Side-chain substitutions in a minibinder against a PTS IIA subunit

The target is subunit IIA of a PTS sugar transporter from a Planctomycetota bacterium.

Target sequence: MQLCDLFTPGDFVIGLDVPDKWAAIERLVRQLEETGRIAAGSGAAVQAAVIEREKSMSTGMERGLALPHASLEGLPRVVACMGTIHDPRGLPFESIDQRPARIVVLLLVPRAQKLLHIRTLAEIARMLSRDSVRAALLAARSGEEAWNALAAGEATRSSTA

The site spans the target helix running from K114 to R126, the helix and loop from R53 to E62, strand residues H69 and S71, and loops around I96 and R111. The binder has 63 residues and three helices.

Starting binder: SLSLEERRRRAEEQFERLYRQMGSLDDDEFLDRLFALARENAETYGSEAEAMAAFFEFAEERQ

Predicted starting complex, target first:
């Protein structure tokens, strides 16, 4: 699959400004609810599910990435939302390299689709491990620019021989 | 010192154990173990992301 197809330009929160990882999760779920990517009125339940997962196992990864996530009943397709953090101090997410998160990707996957969940997590993490993609996302000033950074990363990956 | 080949072989034993449990674990338990597995094998594969991708490829081959 093409990673950029998981997002629309409205699925980005550019310059996420929140005090901690819990507030980051709340803000990203609110974005999805406000833009209609999840059902109206479902934000509190979705937020609770993602928070429960993050409390069970922190999702901070290397190179300033965090992947808060949940498997949800009744979700018809994978839904994602990305926040970028302009403050270089970032947000603590307990990653193994101890780097604060600068890019937070909320991922919601239909329940009982474990292979889809793994594939999607791995593809996001591999794309964002590329320095050029991370730099372009952190430089983006709008959802359109962030989406274009992902699309450009996909094009470069698929054109390699 | 363990060779890269031997470290990968040990990782694949862990992959097989998690894969065999995939059908019986709920999603939350499975994902917790997946993240732990990726962290444990990050050095062997170069990163958590590459370790997770390696597990996906392992599991996909066995579907």

All structures and outcomes here are computer predictions, not measurements. Each mutant is made from, and compared with, the template, meaning the best design so far. Substitutions always belong to the binder.

1. What do D28W and R39F in helix 2, with F56Q in helix 3, do to the starting design? They are predicted to destabilize the complex severely. In the template, D28 forms a salt bridge with target R53, R39 lies against target M57 and I96, and F56 covers target I118 and R119. The mutant cannot be placed reliably on the target, so its contacts offer no explanation, and it is dropped.

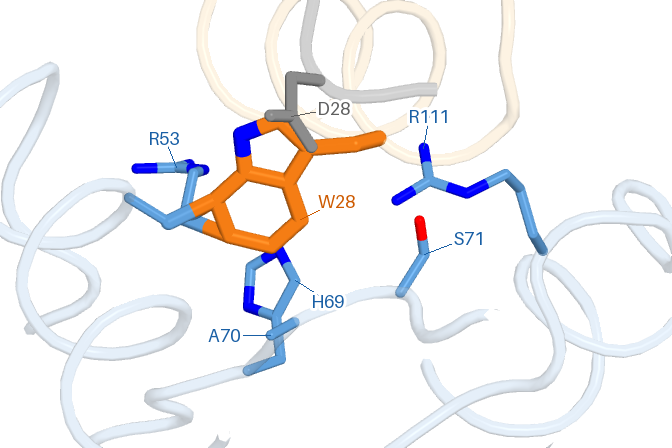
The D28W site near target R53, S71 and R111, with the old side chain in gray, the new one in orange and target residues in blue. Each close-up shows one of several predicted models, with close polar atoms joined by dashes; the text goes by what most predictions agree on, which may be fewer bonds.

2. How does the binder fare with L34F and F35L in helix 2 and E48Q in helix 3? The combination is computed to be favorable and becomes the template. F34 rests on target I118, as the leucine did. L35 keeps target M57 but gives up T59, H69 and L121. Q48 retains a backbone hydrogen bond to target E62 without placing a negative charge beside it. Relief of that repulsion is a plausible source of the gain, though the three effects cannot be separated.

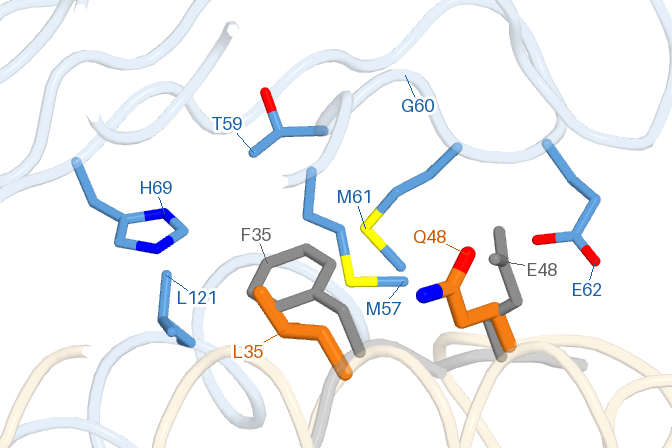
E48Q and F35L near target M57, M61, E62 and H69.

3. What follows from M22L in helix 1, F30L in helix 2 and F56A in helix 3? Predicted stability hardly changes, and the template stays. L22 preserves the backbone hydrogen bond to target K114 and the packing on L115, while L30 still meets target K114 and I118. A56 only grazes the surface that phenylalanine covered, which suggests that neither aromatic ring is essential.

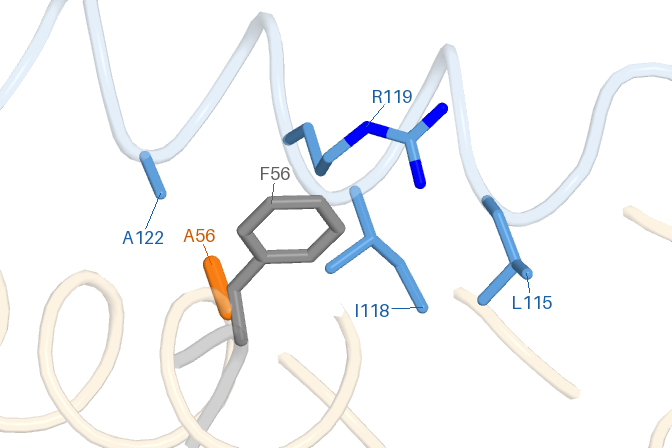
F56A beside target L115, I118, R119 and A122.

4. What is the effect of L31K and D32E in helix 2 with A49P in helix 3? It is computed to be strongly unfavorable, so none is kept. L31 rested on target H117; lysine reaches further but brings a positive charge near target R53. E32 keeps the aspartate's bonds to target R53 and S56, and P49 adds target M61 to its contact with A125. Binder D27 loses target S71. Charge repulsion and the constraints of proline are both possible causes.

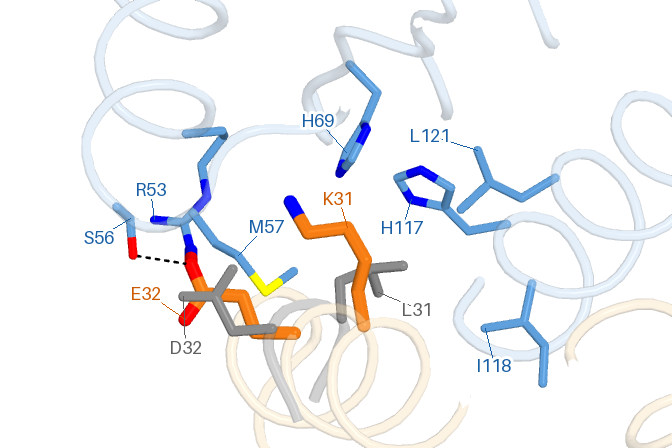
L31K and D32E near target R53, S56, H69 and H117.

5. How does helix 2 respond to D28L, L31H and D32N? The mutant is computed to be about as stable as the template, which is retained. Both salt bridges to target R53 disappear, but L28 still packs against that arginine and N32 hydrogen-bonds to it and to target S56. H31 adds a hydrogen bond to target H117. Neutral contacts can apparently stand in for the charge pairs here.

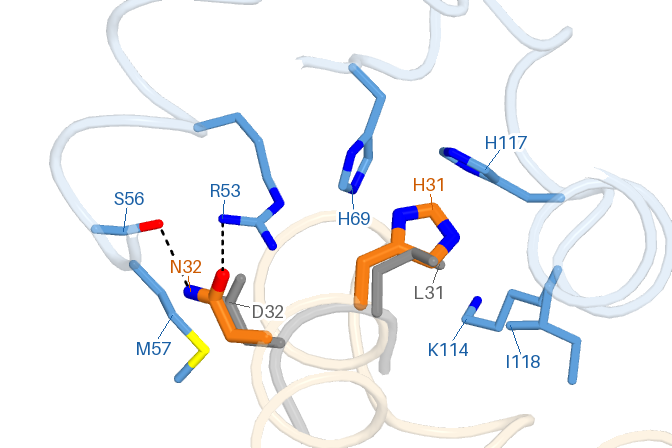
L31H and D32N near target R53, S56, M57 and H117.

6. What happens with D27W and D28Y in helix 2 and F56W in helix 3? A large destabilization is predicted, and the mutant is discarded. D27 hydrogen-bonds to target S71 and the A112 backbone and pairs with K114. Tryptophan keeps a bond to S71 and reaches target H117, but loses the A112 bond and the salt bridge. Y28 gives up the charge pair with target R53, and W56 spreads onto target L115 and A122. The added surface may be poor compensation for the polar bonds of D27.

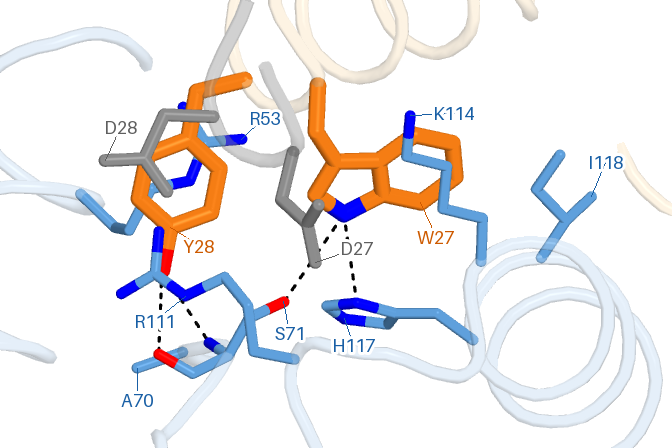
D27W and D28Y among target R53, S71, K114 and H117.

7. What comes of D27S, F34R and R39L, all in helix 2? They are computed to be highly unfavorable and are not adopted. The template uses D27 at target S71 and K114, F34 on target I118, and R39 at target I96 and the E94 backbone. No trustworthy arrangement emerges for the mutant, so any cause is conjecture: serine lacks the charge to pair with K114, and arginine is a poor partner for isoleucine.

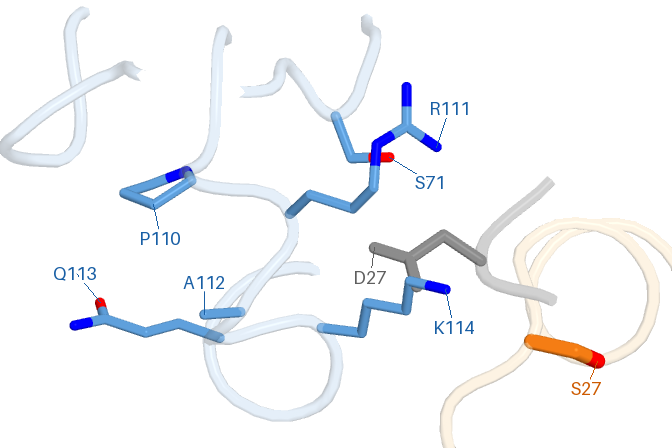
The D27S site beside target S71, R111, A112 and K114.

8. Where do D28N and R39L in helix 2, with A53G in helix 3, leave the complex? Its predicted stability is essentially unchanged, as is the template. N28 touches target R53 without a salt bridge, and L39 keeps target I96 without the hydrogen bond to E94. G53, like alanine, scarcely reaches the target, while binder E50 gains a salt bridge with target R126. R39L is tolerated here, so it probably does not explain mutant 7 alone.

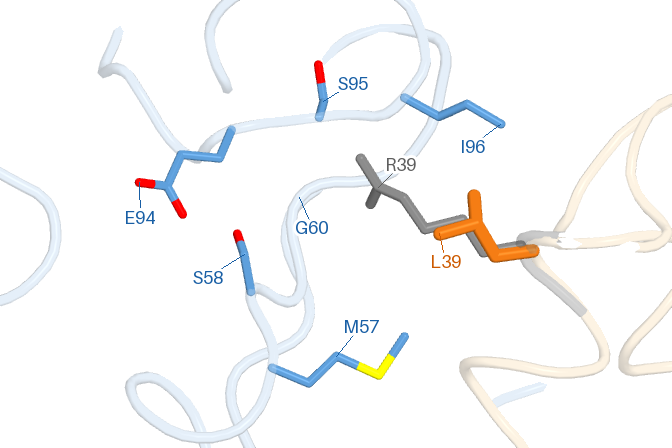
R39L near target M57, E94 and I96.

9. What do F30Q, L31Y and A42W do in helix 2? The prediction is a sharply destabilized complex, so the template stands. Q30 keeps target K114 and I118, though a polar amide suits isoleucine less well. Y31 extends beyond target H117 to H69, V109, I118 and L121, and W42 packs on target I96, which alanine only brushed. Binder D27 loses its salt bridge with target K114. The larger rings may disturb the fit even as they add contacts.

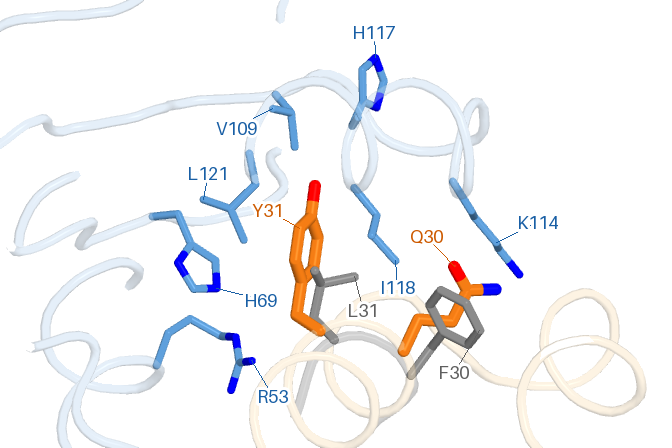
L31Y and F30Q near target H69, K114, H117 and I118.

10. How do D28P and F34L in helix 2 and E57D in helix 3 affect the design? They are computed to be very unfavorable and are set aside. P28 nearly loses touch with target R53, while L34 still meets target I118 and D57 still pairs with target R126. These contacts explain little, since mutants 5 and 8 tolerate losing the salt bridge at position 28. Proline may strain the start of the helix, or the ring of F34 may matter.

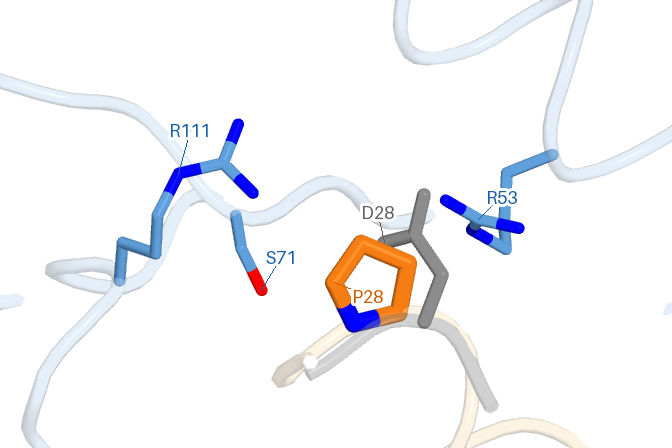
D28P near target R53, S71 and R111.

11. What results from L31K in helix 2 with A49M and A53V in helix 3? The set is predicted to destabilize the complex and is not carried forward. K31 hydrogen-bonds to target S71 but again sits near the like charge of R53. Where A49 touched target A125, methionine also reaches M61, E62, R63, L65 and S129. V53 moves onto target A125 and R126, and binder M52 loses target A122. The bulkier pair may push helix 3 out of place.

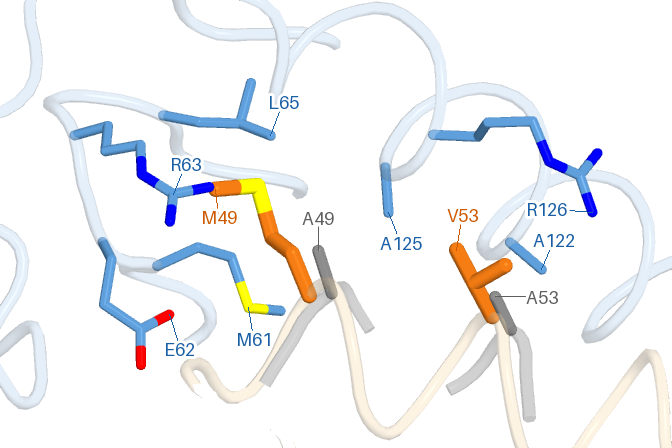
A49M and A53V near target M61, E62, A125 and R126.

12. What about F30M and L31F in helix 2 with E57Q in helix 3? This mutant is computed to be unfavorable, leaving the template in place. M30 preserves the packing on target K114 and I118, and F31 adds target I118 to H117. Q57 loses the salt bridge with target R126, but so does mutant 3 at no evident cost. Crowding at position 31 is a possible explanation, though the contacts do not settle it.

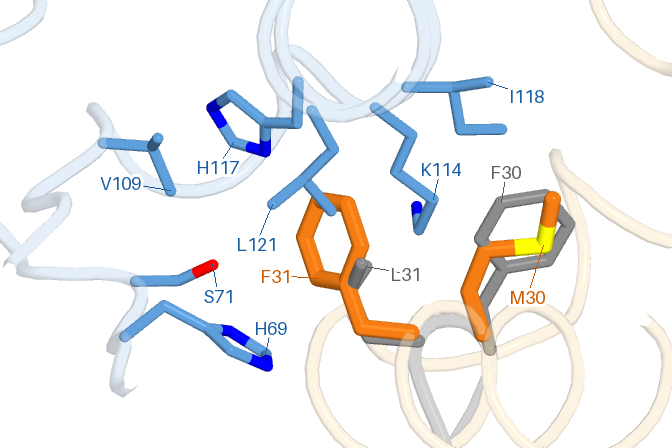
L31F and F30M near target K114, H117 and I118.

13. What changes with D26W in the loop before helix 2, and A49V and A53F in helix 3? Predicted stability falls, and the substitutions are dropped. W26, like aspartate, barely reaches target K114. V49 adds target M61 to A125, and F53 lies against target R126, which loses its salt bridge with binder E57. As in mutant 11, the surface around target A125 may prefer small partners.

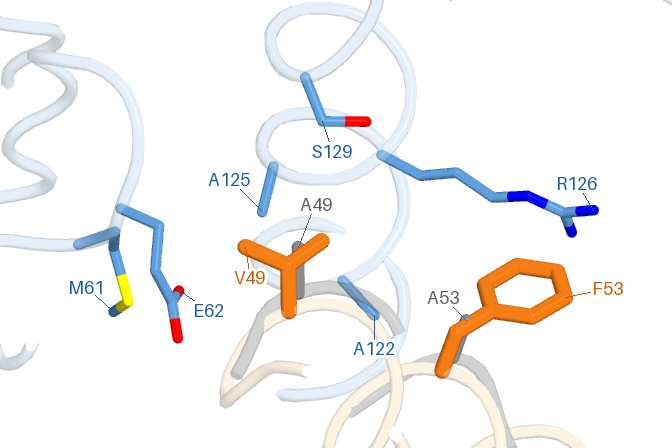
A49V and A53F near target M61, A125 and R126.

14. How does the design fare with N41L in helix 2 and F56Y and E60R in helix 3? Together they are predicted to stabilize the complex, and this mutant becomes the template. Y56 adds target L115 to the phenylalanine's contacts with I118 and R119, and binder Q48 gains contacts with target E62 and I96. Positions 41 and 60 have no lasting contact before or after. Tyrosine is the visible change at the interface, but indirect effects of the other two could matter as much.

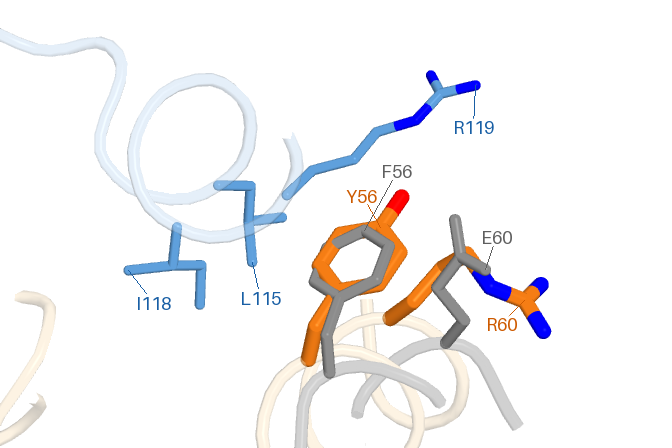
F56Y and E60R, with target L115, I118 and R119.

15. What follows from L25Q in the loop before helix 2, with L31F and D32F in the helix itself? The result is computed to be unfavorable, so the template is kept. Q25 preserves the backbone hydrogen bond to target K114. F31 trades target H69 for K114, I118 and L121 while keeping H117. F32 packs on target S56 and M57 but loses the bonds to R53 and S56, and binder D28 also parts from R53. Unlike mutant 5, this one leaves R53 without a partner at either position, which may explain the difference.

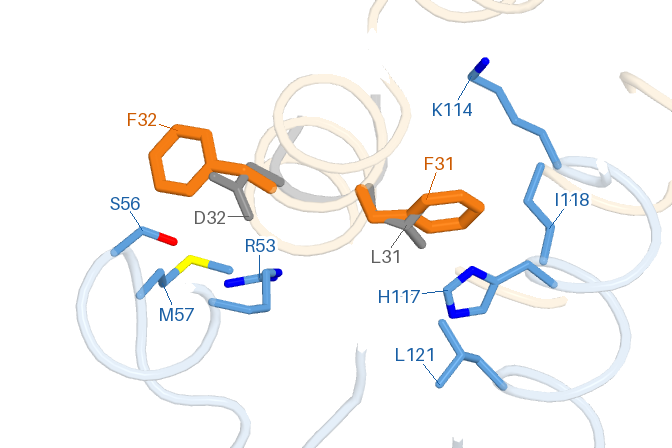
L31F and D32F near target R53, S56, M57 and H117.

16. What do F30L and L35F in helix 2 and Y56A in helix 3 bring? They are computed to be roughly neutral, and the template remains. L30 holds target K114 and I118, and F35 extends from target M57 and H69 to T59, L67 and L121. A56 gives up most of the tyrosine's packing, and binder D27 loses its salt bridge with target K114. Gains and losses may cancel, or these positions may simply be permissive.

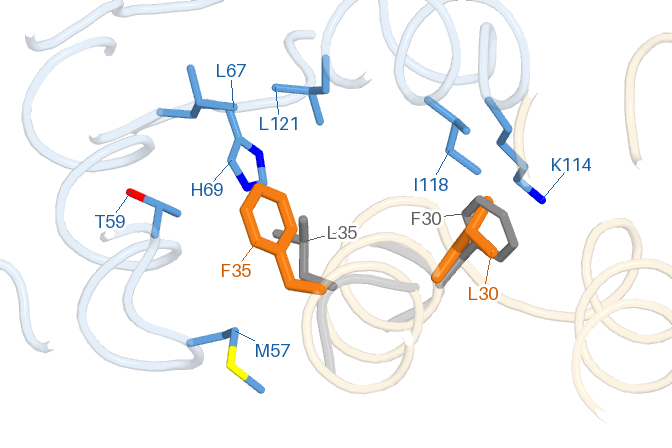
L35F and F30L near target M57, H69, I118 and L121.

The best design overall is mutant 14, which carries L34F, F35L, E48Q, N41L, F56Y and E60R. It is predicted to form a far more stable complex than the starting binder, with a confidently modelled interface.

Final binder: SLSLEERRRRAEEQFERLYRQMGSLDDDEFLDRFLALARELAETYGSQAEAMAAFYEFARERQ

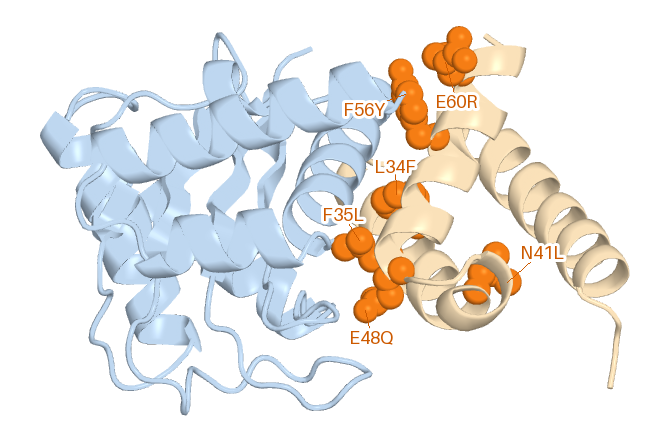
The final complex, with the target in pale blue, the binder in pale orange and side chains that differ from the start as orange spheres.

Because substitutions come in groups, the preferences at single positions are inferences. The predictions favor a hydrophobic center, with binder F30, F34, F55 and Y56 around target I118, M52 on target L121 and A122, and L35 on target M57 and H69. Leucine is tolerated at binder position 30, phenylalanine at 35 and alanine at 56.

At the polar edge, they favor keeping binder D27 at target S71, A112 and K114, although its salt bridge alone appears dispensable. Target R53 is suited by aspartate or asparagine at binder position 32, with aspartate, asparagine or leucine at 28. Beside target E62, neutral binder Q48 is part of the favored design.

The predictions also favor modest size: leucine or histidine at binder position 31, and small residues at 49 and 53, facing target A125 and R126. They argue against lysine near target R53, large aromatic rings at binder positions 27, 28, 31 and 32, and proline at 28 or 49. Extra contact alone is no guide to predicted stability on this target.